Mutations in a minibinder directed at a DUF2442 domain-containing protein

The binder covers a surface of the DUF2442 domain-containing protein that is built largely from β-strands, with adjoining loops and helical segments. Tryptophan and leucine side chains lie there among arginines and acidic residues.

Target sequence: MDISAKSVTFHEDRMWVDLSDGRTLGIPLSWFPRLLEATPEQRQGFEIGSWGIHWEAIDEDISIAGLLAGRGDQTKRGRLVNAL

Starting sequence of the 93-residue minibinder: SPVLTLDEGVQEVASLLDEKNREALLENVRRAKEKGESAEEIVELAAPGLAAQGYMAVIVRDDLPEATIWTIYFWPADDDGAEIRPVIIRVPN

The two are predicted to dock like this:
Amino acid sequence: MDISAKSVTFHEDRMWVDLSDGRTLGIPLSWFPRLLEATPEQRQGFEIGSWGIHWEAIDEDISIAGLLAGRGDQTKRGRLVNAL
Amino acid sequence: SPVLTLDEGVQEVASLLDEKNREALLENVRRAKEKGESAEEIVELAAPGLAAQGYMAVIVRDDLPEATIWTIYFWPADDDGAEIRPVIIRVPN
Repeated sequence: MDISAKSVTFHEDRMWVDLSDGRTLGIPLSWFPRLLEATPEQRQGFEIGSWGIHWEAIDEDISIAGLLAGRGDQTKRGRLVNAL
Repeated sequence: SPVLTLDEGVQEVASLLDEKNREALLENVRRAKEKGESAEEIVELAAPGLAAQGYMAVIVRDDLPEATIWTIYFWPADDDGAEIRPVIIRVPN
């Protein structure tokens, strides 16, 4: 039951993450201040793996399992994922 | 949560907004429909309205064989423990 990111795009004020189960998440950039304040070039500089998504230039890591399980404990947004 | 049509879902989101933000959302949706914009574009218009009203929102798109299901999860930015029923929109293919 491991779900991973397949692609990431940015549109308007949201980050859109295609998931391996066929769904797409539209997540507000305001959840991730480092991404919100990043240049378009920095936002595009990510690496996707089974663990999640990493942006080296801005030292940002997003766990797909954490997003889906509501375990982003640095903010209160994690409770949303329990509804998924 | 009930599964709504696109128009019903827009009205459901609009009902969460004060008069100013509701009028803006409905006007933006009306203009988008006149321009022939997709259901995707219209669903995305809900997020700015919710944000203006102090909500955080996550949109989930699920492409099924017969329809696309859009689910808008939202909560007050200062109280993410609030239990709010999501808005679920079904757009037939």

The binder's first strand pairs with the target backbone at Thr24 and Gly26, while its second strand and third helix meet the surrounding side chains. All structures and outcomes described here are computational predictions, and none has been checked by experiment. Each design is made from, and compared with, the best one so far, called the reference, which is initially the starting sequence.

1. Val58Glu alters a first-strand residue of the binder that rests against Trp31 and Leu80 of the target. There is reason to expect that this mutation makes binding much weaker. The variant cannot be placed reliably on the target, probably because a carboxylate must give up water to enter this hydrophobic site and receives little in return.

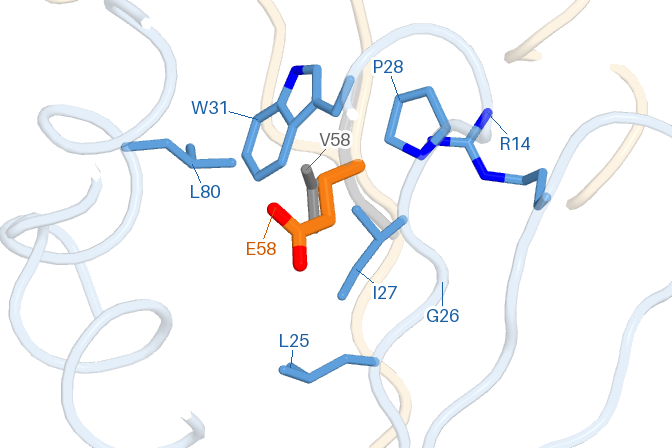
Val58Glu laid onto the reference pose near target Ile27, Trp31 and Leu80, with the old side chain in gray, the new one in orange and target residues in blue. Throughout, dashed lines are the polar contacts of just the one model drawn; the description keeps to bonds found in a majority of the models.

2. Ala57Trp enlarges the preceding binder residue, whose backbone forms a hydrogen bond with target Arg14. According to the prediction, the variant binds about as well as the reference, which is retained. The tryptophan lies against target Arg14 and Pro28, but binder Ile59 loses touch with Arg14, and binder Val60 exchanges target Leu25 for Leu84. The gains and losses may simply cancel.

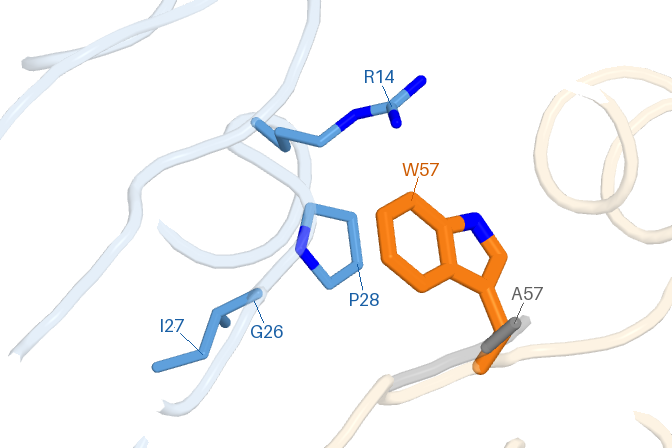
Ala57Trp beside target Arg14, Gly26, Ile27 and Pro28.

3. Val60Gln replaces a first-strand valine that contacts target Leu25. For the binder carrying this mutation, association is predicted to be disfavored relative to the reference. No dependable arrangement of the complex emerges. A longer side chain ending in a polar amide is plausibly a poorer partner for leucine than the compact, strand-favoring valine.

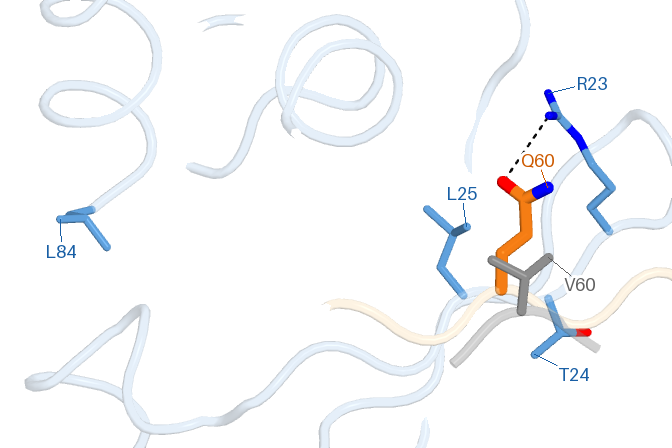
Val60Gln with target Arg23, Thr24, Leu25 and Leu84.

4. Ile59Phe changes a first-strand residue that touches target Arg14 and Trp16 and shares a backbone hydrogen bond with target Gly26. The mutation is expected to make binding neither appreciably stronger nor weaker, and it is not carried forward. Phenylalanine keeps the same contacts, which suggests that the site accepts an aromatic ring as readily as a branched hydrocarbon.

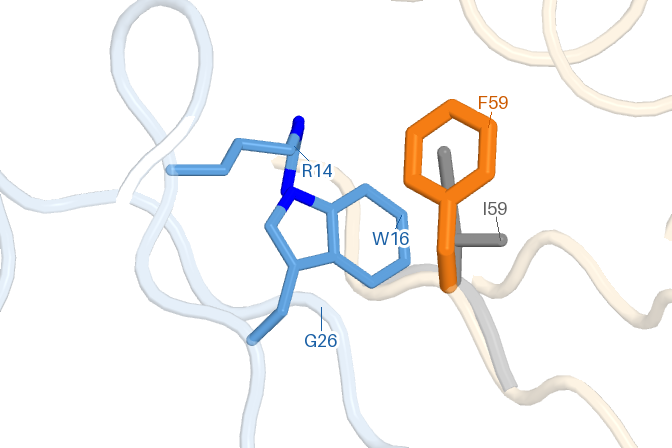
Ile59Phe next to target Arg14, Trp16 and Gly26.

5. Glu44Lys reverses a charge on the binder's third helix, where the glutamate forms a hydrogen bond with target His11 and leans on target Trp16. The variant is predicted to bind less well than the reference. Its position on the target is uncertain, but lysine cannot accept a hydrogen bond as glutamate does, and its positive charge may be unwelcome near target Arg14.

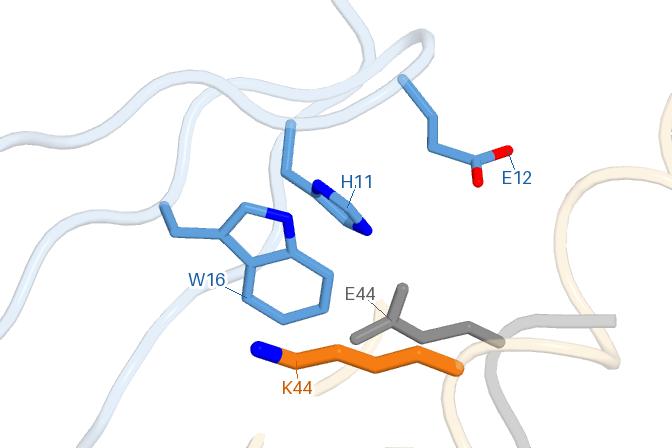
Glu44Lys with target His11, Glu12 and Trp16.

6. Arg61Tyr affects the first-strand residue whose backbone pairs with that of target Thr24. With this mutation, the modelled association is strongly disfavored relative to the reference, and no well-defined complex is obtained. The original contact does not explain the loss, since tyrosine has the same backbone groups. The flexibility or charge of arginine may matter here.

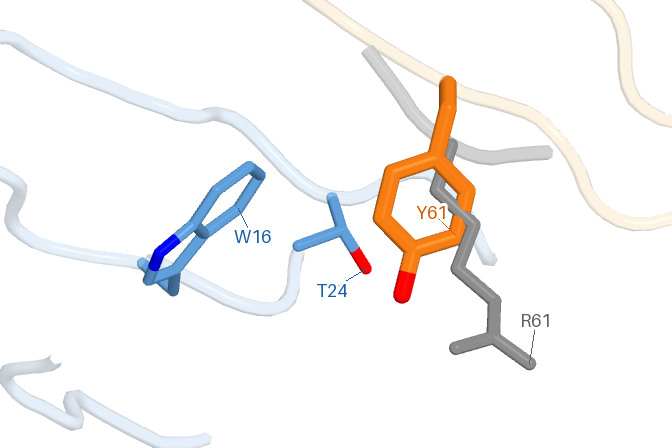
Arg61Tyr near target Trp16 and Thr24.

7. Glu44Leu and Val58Met are introduced together, replacing the helix glutamate that meets target His11 and Trp16 and the strand valine that meets target Trp31 and Leu80. There is reason to expect that the pair weakens binding. The new contacts cannot be assigned with confidence. Removal of the carboxylate or a poor fit of methionine could be responsible, and this design alone cannot separate them.

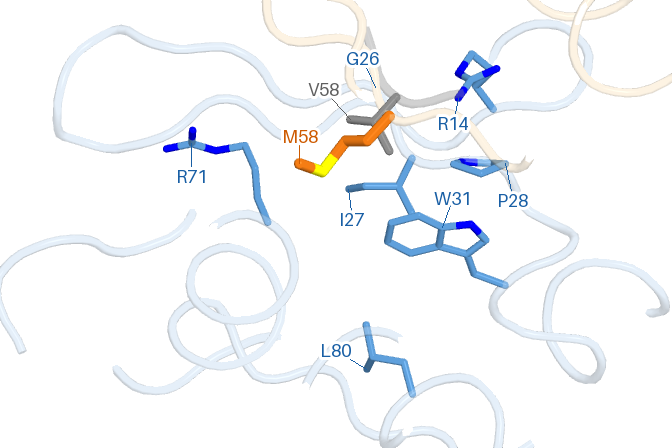
Val58Met, one of the paired mutations, among target Ile27, Pro28, Trp31 and Leu80.

8. Ile59Gln puts an amide where the binder's isoleucine lies against target Arg14 and Trp16. According to the prediction, this variant binds far worse than the reference, and it has no settled placement on the target. Because phenylalanine is tolerated at this position, the likely requirement is a nonpolar surface to cover the indole ring and the hydrocarbon portion of the arginine.

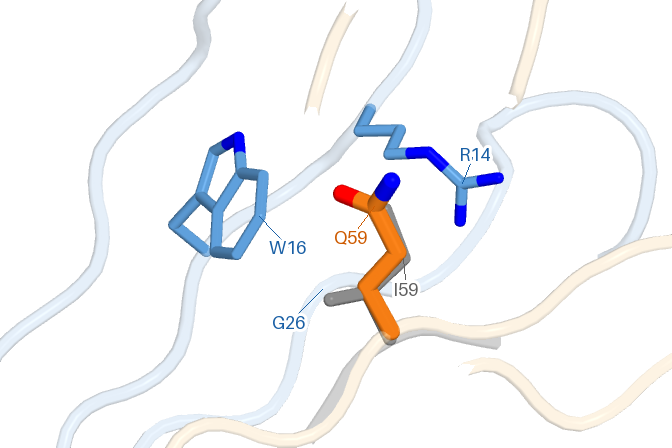
Ile59Gln beside target Arg14, Trp16 and Gly26.

9. Met56Leu is combined with Arg61Tyr in the first strand, where the methionine touches target Trp31 and the arginine pairs with target Thr24. For the binder carrying both, association is computed to be disfavored relative to the reference. The geometry of the complex remains unresolved. The penalty is smaller than for Arg61Tyr alone, so Leu56 may compensate in part, although its effect without the tyrosine is unknown.

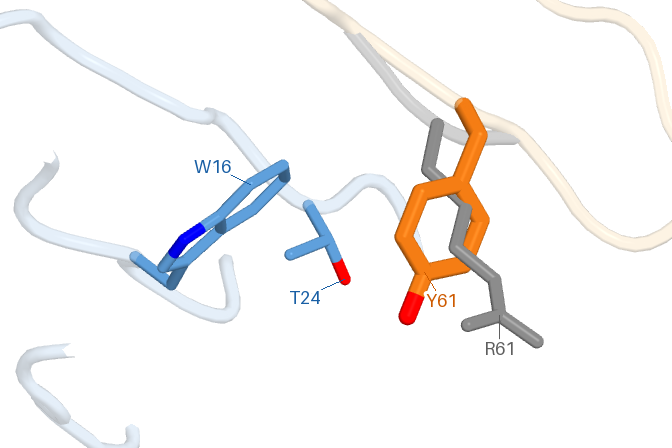
Arg61Tyr in the design that also carries Met56Leu, with target Trp16 and Thr24.

10. Ile59Gln and Arg61Trp together alter the binder residues whose backbones pair with target Gly26 and Thr24, the isoleucine also covering target Arg14 and Trp16. These mutations are expected to make binding much weaker. No trustworthy binding mode is found. Ile59Gln alone carries a large penalty and could account for this one, so little can be inferred about the tryptophan except that it offers no evident rescue.

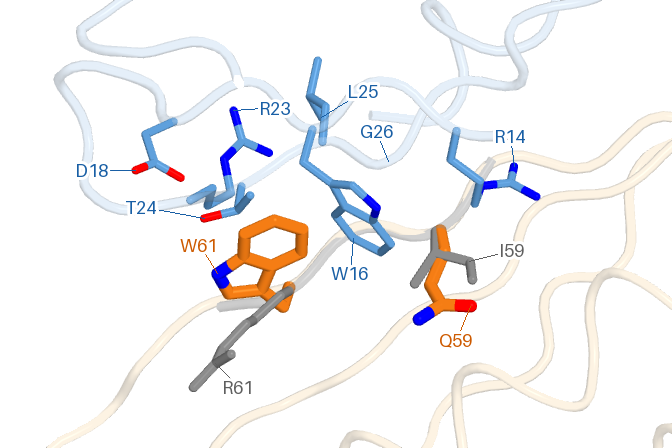
Ile59Gln and Arg61Trp laid onto the reference pose, near target Arg14, Trp16, Asp18, Thr24 and Gly26.

11. Glu44Leu is now made alone, at the helix position that contacts target His11 and Trp16. The prediction is that this variant binds far worse than the reference, with its orientation on the target left in doubt. As lysine is also unfavorable, the site seems to prefer an acidic side chain. The milder loss in design 7 hints that Val58Met offsets some of the cost there.

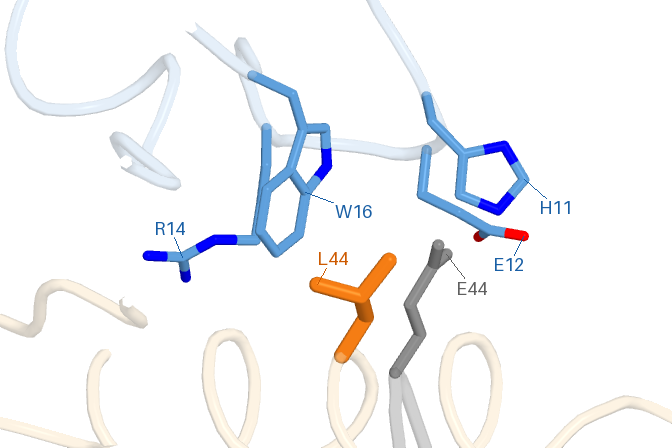
Glu44Leu with target His11, Glu12, Arg14 and Trp16.

12. Val60Tyr places an aromatic ring where the binder's valine meets target Leu25. For this binder, predicted association is strongly disfavored relative to the reference, which is still the starting sequence. The interface cannot be modelled with any assurance. Taken with Val60Gln, the result suggests a site suited to a small nonpolar side chain, where added bulk or polarity may disturb the adjacent strand pairing.

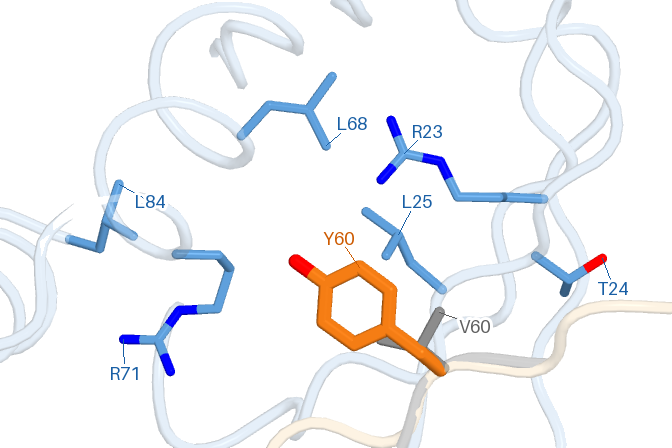
Val60Tyr among target Arg23, Leu25, Leu68, Arg71 and Leu84.

13. Pro48Asp replaces a third-helix proline that has no persistent contact with the target. There is reason to expect that the mutation makes binding much stronger, and this design becomes the reference. Asp48 forms a salt bridge with target Arg14, while the hydrogen bonds from binder Glu44 to target His11 and from binder Ala57 to target Arg14 disappear. The charge pair probably outweighs those losses, and removing a proline may also regularize the helix.

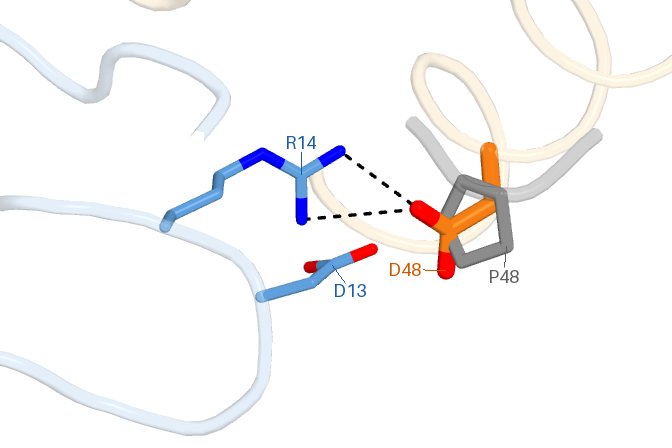
Pro48Asp beside target Asp13 and Arg14.

14. Glu40Gln and Asp80Pro are added together. In the binder, Glu40 of the third helix only grazes target Trp16, whereas the loop residue Asp80 lies against target Lys76, forms a salt bridge with it and makes a backbone hydrogen bond to target Arg79. According to the prediction, the variant binds better than the reference, and both mutations are carried forward. Gln40 now rests on Trp16, Pro80 makes no lasting contact, and binder Tyr73 parts from target Leu84. A neutral amide may sit more comfortably on the indole, or proline may stiffen the loop, but neither mutation can be credited separately.

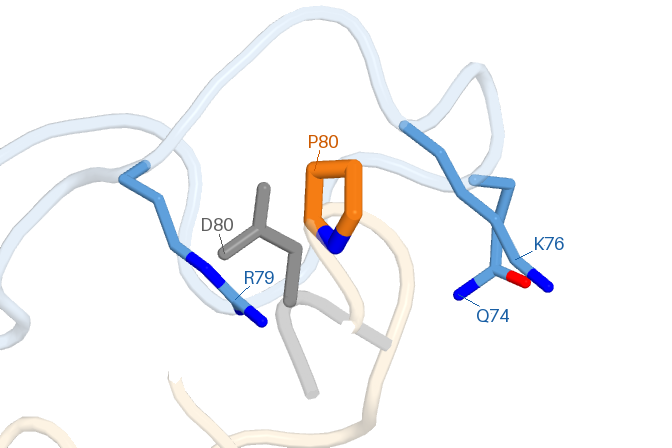
Asp80Pro, one of the paired mutations, near target Gln74, Lys76 and Arg79.

15. Asp48Tyr substitutes the helix aspartate that forms the salt bridge with target Arg14. For the binder carrying it, computed association is strongly disfavored relative to the reference, so aspartate stays. Tyrosine merely brushes target Asp13, although binder Glu44 gains hydrogen bonds to target His11 and Trp16, and binder Ala57 regains its bond to Arg14. Since this variant also lacks Pro48, the benefit of aspartate probably owes more to its charge than to the removal of proline.

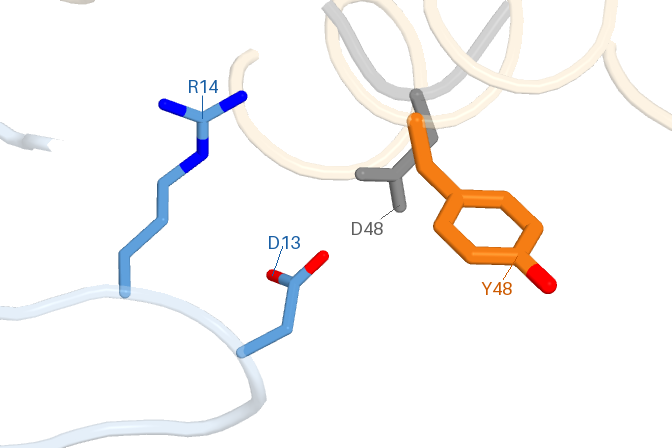
Asp48Tyr beside target Asp13 and Arg14.

16. Val58Leu lengthens a first-strand side chain that, in the current reference, touches target Ile27 and Trp31. The mutation is expected to strengthen binding, and the design becomes the reference. Leucine keeps both contacts and also reaches target Leu80, while binder Trp70 comes to lie against target Trp16. The extra carbon appears to fill the hydrophobic site more completely, without the cost of burying a charge that glutamate would incur.

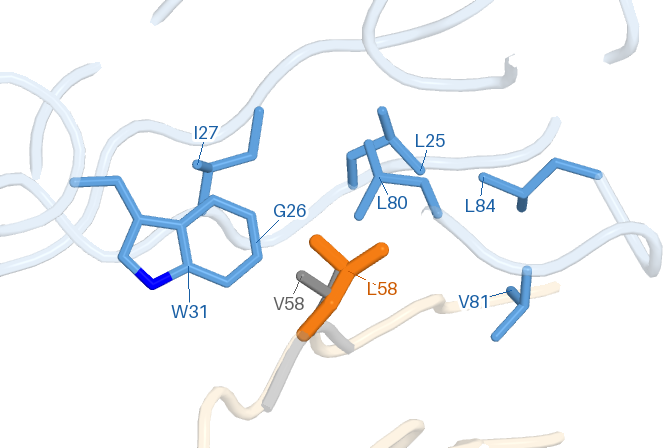
Val58Leu among target Leu25, Ile27, Trp31 and Leu80.

17. Lys35Arg exchanges one basic residue for another on the binder's second helix, where the lysine has no sustained contact with the target. The variant is predicted to bind about as well as the reference, and the mutation is not kept. Arginine likewise finds no partner on the target, as seems reasonable for a position outside the interface.

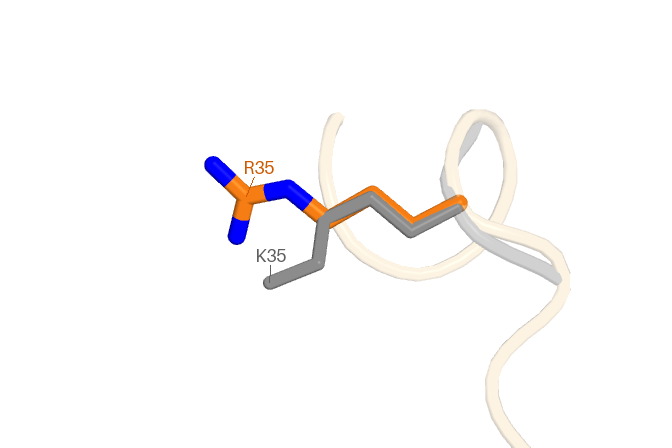
Lys35Arg, with no target residue near enough to be drawn.

The best design overall is design 16, which carries Glu40Gln, Pro48Asp, Val58Leu and Asp80Pro. It is predicted to bind far better than the starting design, and its interface is modelled with confidence.

Final sequence: SPVLTLDEGVQEVASLLDEKNREALLENVRRAKEKGESAQEIVELAADGLAAQGYMALIVRDDLPEATIWTIYFWPADDPGAEIRPVIIRVPN

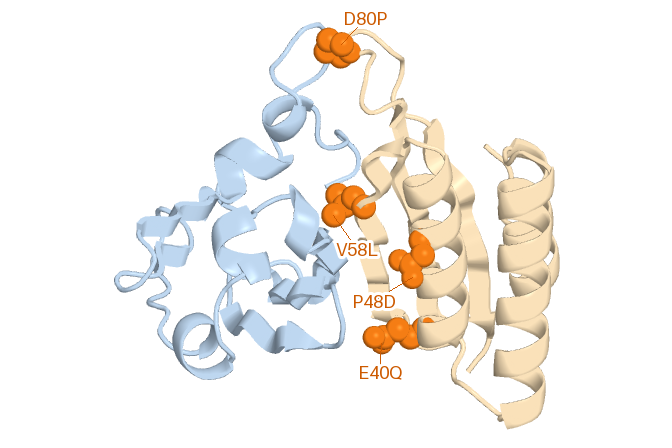
The whole final complex, with the target in pale blue, the binder in pale orange and the side chains that differ from the start as orange spheres.

Against this target, the predictions favor a binder strand that pairs with target Gly26 and Thr24 through positions 59 and 61 and presents hydrophobic side chains of suitable size. Leucine is the preferred residue among those tried at position 58, where it spans target Ile27, Trp31 and Leu80. Position 59 accepts isoleucine or phenylalanine over target Arg14 and Trp16, position 60 favors valine against target Arg23 and Leu25, and position 61 favors arginine beside target Thr24. Binder Met56 and Trp75 add cover for target Trp31, and binder Tyr73 and Ile84 meet the loop around target Val81, although none of these binder residues is varied alone.

On the third helix, the predictions favor aspartate at position 48 to pair with target Arg14 and glutamate at position 44 against target Arg14 and Trp16, even though these acids lie near target Asp13 and Glu12, respectively. Binder Gln40 joins Trp70 in covering target Trp16, but it is supported only in combination with Pro80. The changes that the predictions advise against are polar or charged residues at positions 58 to 60, tyrosine at position 60 or 61, and loss of the acidic side chain at position 44 or 48.